Scientist: The starting design is a nanobody of 112 residues, and the target is an ApaG domain-containing protein. What are the two sequences, and how does the binder sit?

Colleague: Here they are, each numbered straight along its chain.

Starting design: EVQLVESGGGLVQAGGSLRLSCVASGITSPSDFMAWYRQPPGNERDWVATILVDNPDYADSVKGRFTVSRDNAKNTLYLQMNSLEPEDTATYYCWDFGHKIWGQGTLVTVSS
Target: MVTKVTKGIKISVETKFEGSIYREHQLFQAFSYTITIENLSKDTIQLLNRFWEIRDALKLPEYVEGEGVIGKKPVIPPQQKHSYSSGCLLSSPIGSMNGYYEMLNFSTGKTFKVSIPNFKLSAPFILN

Predicted starting complex, target first:
């Protein structure tokens, strides 16, 4: 589990190797991750957008962006948290992800970025 | 112990729809990474769809016609099959990547 705090917003990430799948004559490694977003600030915030950089050891970095998370734009009052899970496929057994969320602060009416700490994705069969 | 039981198969005319269910039972929940496979008569078992957490992916031959989803409260994986074609005729199996178990399968027959 990795954790980072940006402007009173705590991001924690847990990862899991889910298995391998062979499809279209290519092997992929599946990983899941659980993000916990805890609002330690005094202001209510809302997650608006997500931005990801995905590093697969055998490929150039891939960039993904989108609105919300899992079809939602959660509103997180002070001292509350929101958790969600998602996953990704890598073509290699090792990689990493990092990124940020764009949040709205309800007290200021302004958006701000909250960093997602870099986390590694590694299949257990490569660890000795 | 975890067991997977598929249901919802049957005989349907081309252009029809079916919804398959895969219910997981036992002392643990189904894994976050699950799949549907199918075995046409006399052929090898082919990948149809995966779901990784709530992220679906599909074989090209079913993309746009099939939808995989899950209901975590019911420990159930679904496969909604629309616009069925005779080549979709197969025994459909669910697979749990974490527990490494297959269901017993449910037969889908699509008549022309």
């Amino acid at each position: 589990m990795v954790t980072k705090v940006t402007k009173g917003i705590k991001i924690s990430v847990e990862t899991k190797f889910e298995g391998s799948i062979y499809r279209e004559h290519q092997l992929f490694q599946a990983f899941s991750y659980t993000i916990t977003i805890e609002n330690l600030s005094k202001d209510t915030i809302q997650l608006l957008n997500r931005f990801w950089e995905i590093r697969d050891a055998l490929k150039l970095p891939e960039y993904v962006e989108g609105e919300g998370v899992i079809g939602k734009k959660p509103v997180i009052p002070p001292q509350q948290k929101h958790s969600y899970s998602s996953g990704c496929l890598l073509s290699s057994p090792i990689g990493s992800m990092n990124g940020y969320y764009e949040m709205l602060n309800f007290s200021t009416g302004k958006t701000f970025k909250v960093s997602i700490p870099n986390f590694k994705l590694s299949a257990p069969f490569i660890l000795n | 112990e975890v067991q997977l039981v598929e249901s919802g198969g049957g005989l349907v005319q081309a252009g029809g729809s079916l919804r398959l269910s895969c219910v997981a039972s036992g002392i643990t929940s189904p894994s976050d990474f699950m799949a549907w496979y199918r075995q046409p008569p006399g052929n090898e078992r082919d990948w149809v769809a995966t779901i990784l957490v709530d992220n679906p992916d599909y074989a090209d031959s079913v993309k746009g016609r099939f939808t995989v989803s899950r209901d975590n409260a019911k420990n159930t994986l679904y496969l909604q099959m629309n616009s069925l074609e005779p080549e979709d005729t197969a025994t459909y199996y669910c697979w749990d990547f974490g527990h490494k178990i297959w269901g017993q399968g449910t037969l889908v027959t699509v008549s022309s």

The nanobody lies against strands of the target. Its Phe33, in CDR1, covers target residues Glu18, Gly19, Ile21 and Ala30. Leu52, in CDR2, sits against Glu18, Ala30, Phe31, Gly87 and Cys88, while neighbouring Val53 touches Ser85 and Ser86. Asn55 hydrogen-bonds to Ser86 and to the backbone of Gly87, and Asp57 forms a salt bridge with Arg23. Framework Trp47 rests on Ile21 and Arg23, and Phe97, in CDR3, on Ser20 and Ile21. Two binder acids sit near target acids: Asp32 by Glu18, and Asp60 by Glu24. All of this is computed: the poses are models, and each binding change reflects how a structure prediction model rates that variant's interface, not a measurement.

Scientist: Take CDR1 first. Is p.Asp32Pro deleterious to binding of the target?

Colleague: No, it is predicted to be advantageous, and it becomes the running best. Asp32 holds a negative charge close to target Glu18; Pro32 packs against that same residue without one. Relief of the repulsion is a likely reason. Binder Thr50 also gains contact with Ile21.

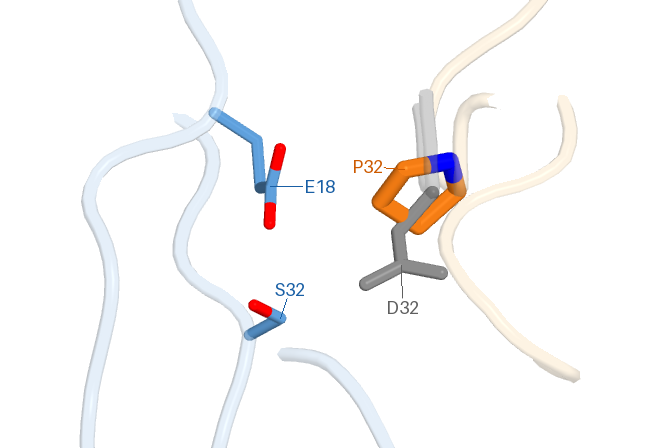
Close-up of p.Asp32Pro, with the old side chain gray, the new one orange and target residues Glu18 and Ser32 blue. In every panel, a dashed line is a polar contact in that particular model; the text follows the consensus of the predictions, so the two can differ.

Scientist: What does p.Ser29Lys, also in CDR1, do to binding?

Colleague: Nothing notable; predicted binding holds steady, and the running best stays as it is. Neither serine nor lysine makes a lasting contact with the target, so the new positive charge probably has nothing close enough to act on.

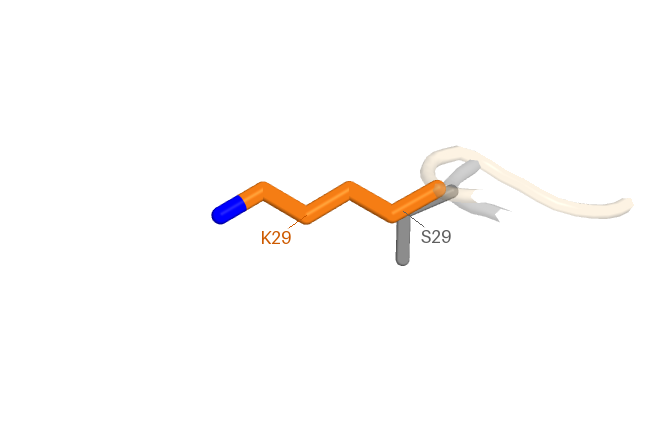
Close-up of p.Ser29Lys, with no target residue near enough to be drawn.

Scientist: Does binding survive p.Tyr58Thr, at the end of CDR2, intact?

Colleague: Yes, and it is predicted to improve, so Thr58 joins Pro32 in the running best. The contacts don't explain why: neither tyrosine nor threonine touches the target steadily.

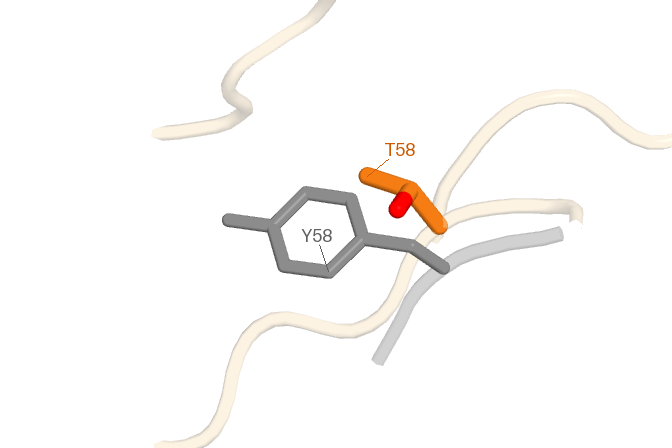
Close-up of p.Tyr58Thr, with no target residue near enough to be drawn.

Scientist: Is p.Val53Ala deleterious to binding of the target?

Colleague: Yes, strongly so by prediction, and it is not kept. Val53 packs against target Ser32, Ser85 and Ser86. With alanine the model finds no placement it can trust, so the new contacts can't be read. The smaller side chain probably fills this spot less well.

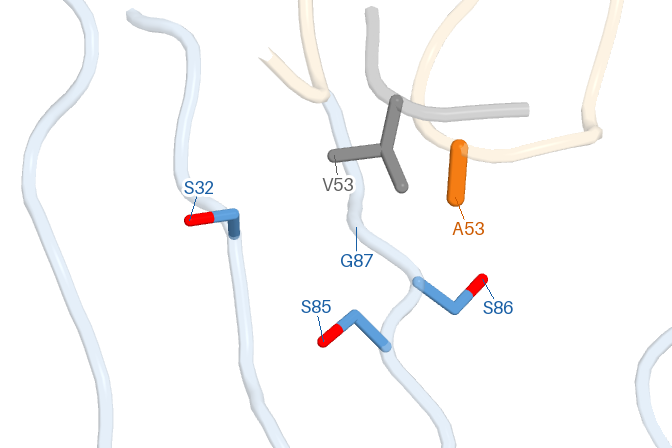
Close-up of p.Val53Ala, with target residues Ser32, Ser85, Ser86 and Gly87.

Scientist: What does p.Phe97Ser do to binding?

Colleague: It is predicted to weaken it, so Phe97 stays. The ring's packing on Ser20 and Ile21 gives way to serine hydrogen bonds to the backbone of Glu18 and Ser20. Binder Tyr37 moves onto Ile21 and bonds to the backbone of Tyr22. These polar gains apparently don't repay the lost nonpolar surface.

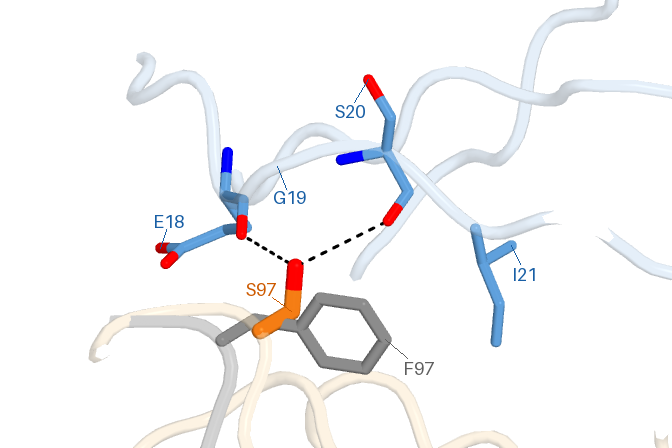
Close-up of p.Phe97Ser, with target residues Glu18, Gly19, Ser20 and Ile21.

Scientist: Does binding survive p.Leu52Val intact?

Colleague: No, it is predicted to weaken greatly, and the mutation is dropped. Leu52 reaches Glu18, Ala30, Gly87 and Cys88; Val52 meets only Leu89. The whole pose shifts: Phe33 leaves Gly19 for Phe31 and Ser32, Pro32 trades Glu18 for Ser86, and Trp47 loses Ile21. Valine is probably too short to hold the original arrangement.

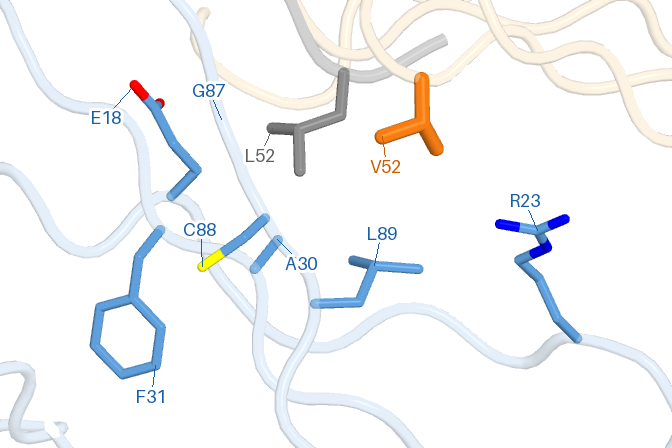
Close-up of p.Leu52Val, with target residues Glu18, Arg23, Ala30, Phe31, Gly87, Cys88 and Leu89.

Scientist: Is p.Phe33Tyr deleterious to binding of the target?

Colleague: Yes, and by a wide margin in the prediction; Phe33 remains. The phenylalanine packs on Glu18, Gly19, Ile21 and Ala30, but the tyrosine mutant has no pose reliable enough to interpret. Tyrosine keeps the ring and adds a hydroxyl, so the extra polar group is the likely problem.

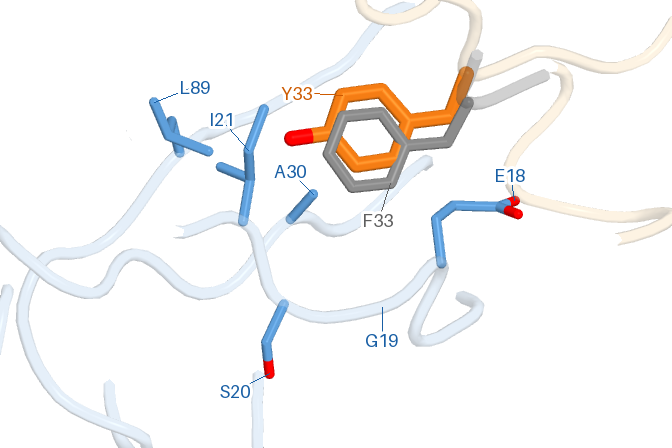
Close-up of p.Phe33Tyr, with target residues Glu18, Gly19, Ser20, Ile21, Ala30 and Leu89.

Scientist: Back to position 32, now a proline. What does p.Pro32Asn do to binding?

Colleague: It is predicted to strengthen it, and Asn32 replaces Pro32 in the running best. Proline only packs on Glu18. Asparagine keeps that contact and hydrogen-bonds to target Glu18 and Ser32, which probably suits this polar patch. The gain comes even though binder Asp54 loses a hydrogen bond to Ser86.

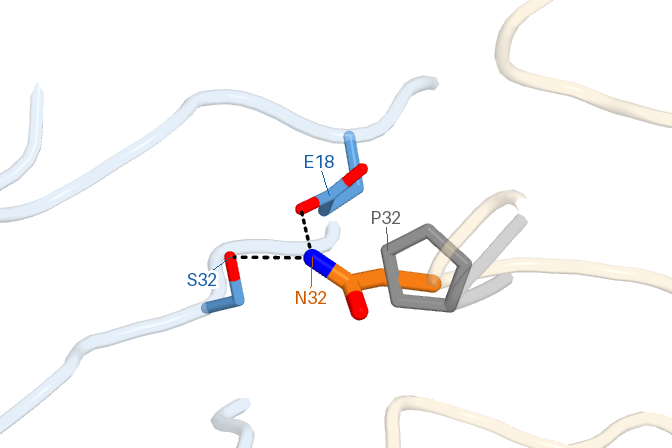
Close-up of p.Pro32Asn, with target residues Glu18 and Ser32.

Scientist: With Asn32 in place, does binding survive p.Val53Ala intact?

Colleague: No, it is still predicted to weaken, though the loss is plain this time rather than large. Val53 stays in the running best. Ala53 remains against Ser85 and Ser86, but Trp47 loses Ile21, while Leu52 gains Phe31 and Asp54 gains Ile70. The shorter side chain again seems the likely cause.

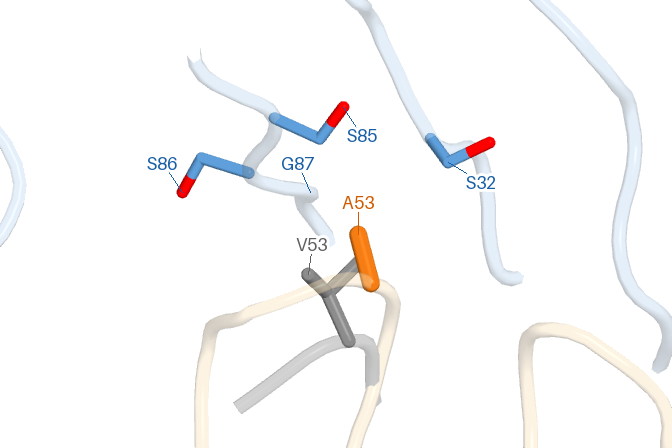
Close-up of p.Val53Ala in the Asn32 background, with target residues Ser32, Ser85, Ser86 and Gly87.

Scientist: Is p.Leu52Tyr deleterious to binding of the target?

Colleague: Yes, severely so by prediction, and Leu52 is retained. It now packs on Glu18, Ala30, Gly87, Cys88 and Leu89, whereas the tyrosine mutant yields no dependable pose. Valine is smaller and tyrosine bulkier, and both fail here, which suggests a site matched to leucine's size.

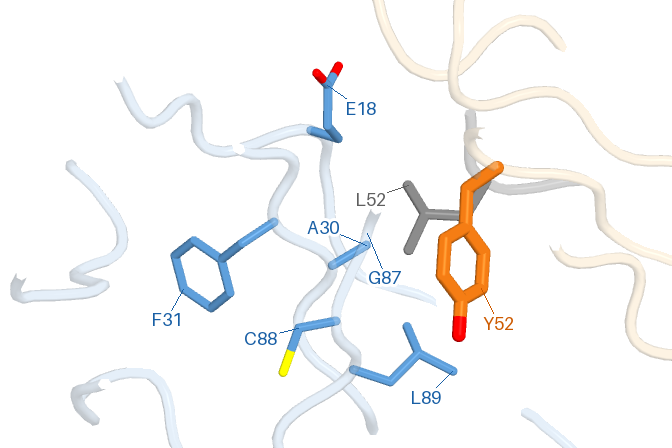
Close-up of p.Leu52Tyr, the variant laid onto the earlier design's pose, with target residues Glu18, Ala30, Phe31, Gly87, Cys88 and Leu89.

Scientist: What does p.Phe97Ile do to binding?

Colleague: It is predicted to weaken it greatly, so the running best is unchanged. Ile97 still packs on Ile21, as Phe97 does, and Tyr37 and Asp54 pick up contacts, but Trp47 comes off Ile21. Isoleucine is nonpolar too, so greasiness alone seems not to be enough; the missing aromatic ring may matter.

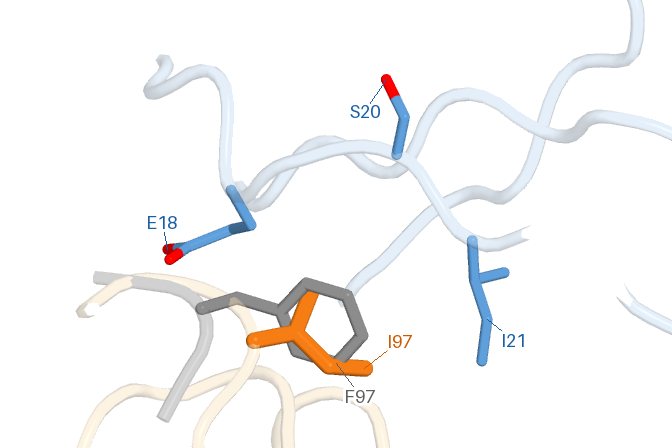
Close-up of p.Phe97Ile, with target residues Glu18, Ser20 and Ile21.

Scientist: Does binding survive p.Phe33Leu intact?

Colleague: No, it is predicted to fall sharply, and the mutation is not kept. Leu33 touches the same four residues as Phe33: Glu18, Gly19, Ile21 and Ala30. Leu52 even gains Phe31, though Trp47 loses Ile21. The contacts explain little of so large a drop; loss of the flat ring is a plausible cause.

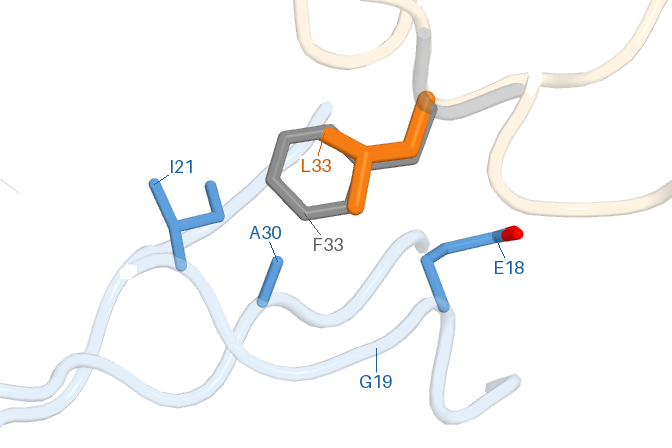
Close-up of p.Phe33Leu, with target residues Glu18, Gly19, Ile21 and Ala30.

Scientist: Is p.Asp57Gly deleterious to binding of the target?

Colleague: Yes, it is predicted to be, and Asp57 stays. Its salt bridge with target Arg23 disappears, leaving glycine only a marginal touch. Leu52 gains Phe31 and Asp54 bonds to Ser86, yet neither appears to make up for the lost charge pairing.

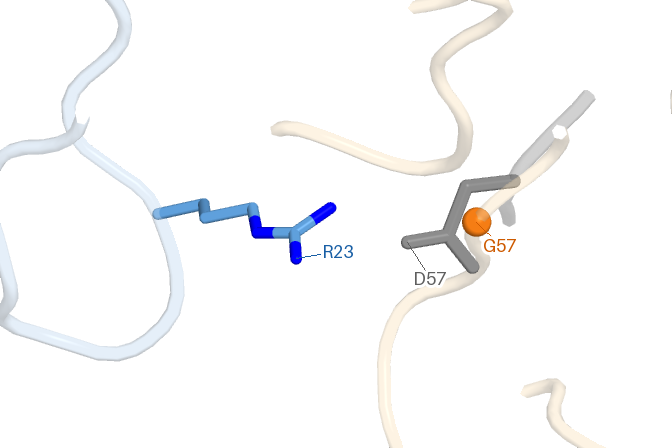
Close-up of p.Asp57Gly, with target residue Arg23.

Scientist: What does p.Phe33Ile do to binding?

Colleague: It is predicted to weaken it greatly, so Phe33 is kept again. Ile33 holds only Ile21, giving up Glu18, Gly19 and Ala30. Trp47 also loses Ile21 and Leu52 loses Glu18. Like leucine, isoleucine is nonpolar but has no ring, which probably leaves the surface poorly covered.

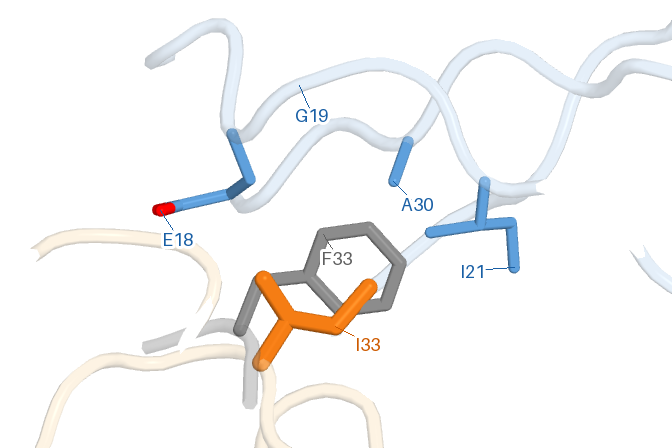
Close-up of p.Phe33Ile, with target residues Glu18, Gly19, Ile21 and Ala30.

Scientist: Does binding survive p.Asp57Ser intact?

Colleague: No, it is predicted to weaken, and the running best stands. Ser57 still hydrogen-bonds to Arg23, but it carries no charge. An uncharged partner is probably a poorer match for arginine than aspartate's salt bridge.

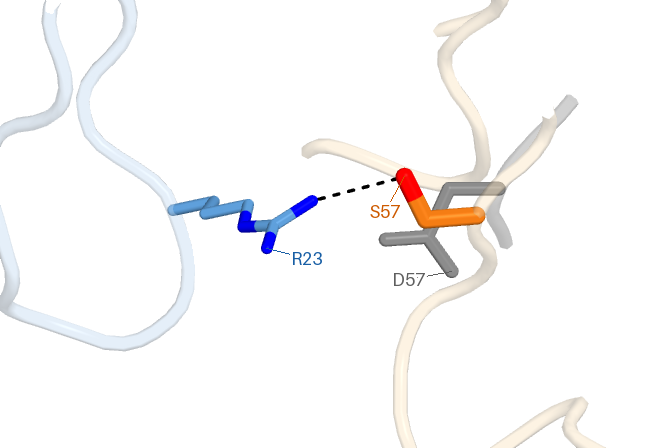
Close-up of p.Asp57Ser, with target residue Arg23.

Scientist: Is p.Asn55Asp deleterious to binding of the target?

Colleague: No, it is predicted to be neutral, and Asn55 stays. In the running best, Asn55 only grazes Ser86 and Gly87, without the hydrogen bonds of the starting design. Asp55 makes no lasting contact, so there is probably little here to lose.

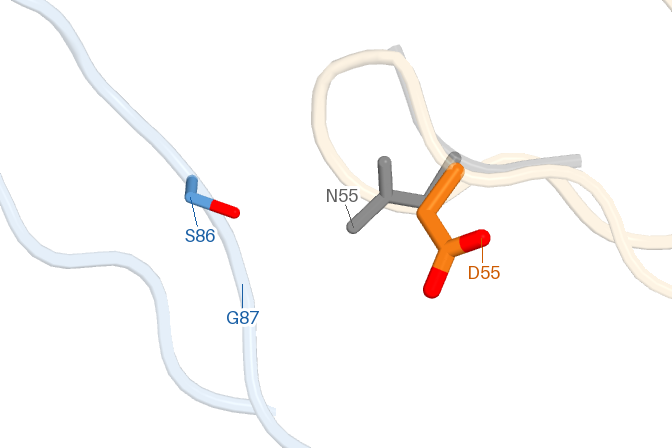
Close-up of p.Asn55Asp, with target residues Ser86 and Gly87.

Scientist: What does p.Phe97His do to binding?

Colleague: It is predicted to weaken it greatly, and Phe97 is kept. His97 only skims Glu18, Ser20 and Ile21, in place of phenylalanine's firm packing on Ile21. Thr50 gains Ile21 and Asp54 gains Ser86, without rescuing it. Histidine has a ring, but a more polar one, which probably suits Ile21 less.

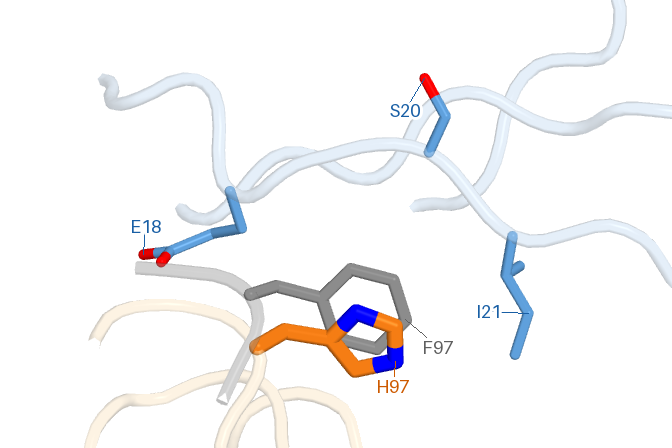
Close-up of p.Phe97His, with target residues Glu18, Ser20 and Ile21.

Scientist: So which design ends up best?

Colleague: The starting nanobody with p.Asp32Asn/p.Tyr58Thr, predicted to bind far better than the original, in a pose the model is confident about. Whether it really binds is unknown.

Final design: EVQLVESGGGLVQAGGSLRLSCVASGITSPSNFMAWYRQPPGNERDWVATILVDNPDTADSVKGRFTVSRDNAKNTLYLQMNSLEPEDTATYYCWDFGHKIWGQGTLVTVSS

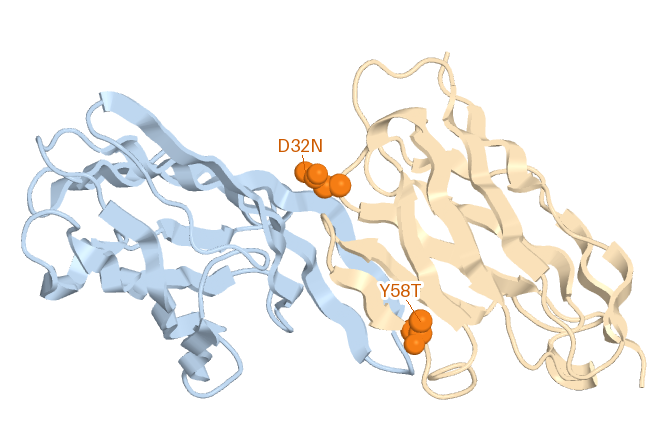
The whole final complex, with the target pale blue, the binder pale orange and the side chains that differ from the start as orange spheres.

Scientist: What does this target want from a binder?

Colleague: The predictions favor a nonpolar core with polar partners around it. Position 33 wants phenylalanine: tyrosine, leucine and isoleucine all cost a great deal. Position 97 also favors phenylalanine over serine, isoleucine and histidine, although the contacts don't show why serine costs least. Position 52 wants leucine, neither shorter nor bulkier, and position 53 wants valine rather than alanine.

At the edge, position 57 needs a negative charge for target Arg23; a hydrogen bond alone falls short. Position 32, beside Glu18, does better without a negative charge, and best with asparagine, which can hydrogen-bond there. Asp60 still sits near Glu24, an untested like-charge pairing.

Positions 29 and 55 tolerate the mutations tried. Threonine at 58 helps for reasons the contacts don't reveal. And new contacts elsewhere are no guarantee: several weakened mutants gain the Asp54 bond to Ser86, which the best design lacks. The things to avoid are trimming or adding polarity to the core, and placing acids beside Glu18.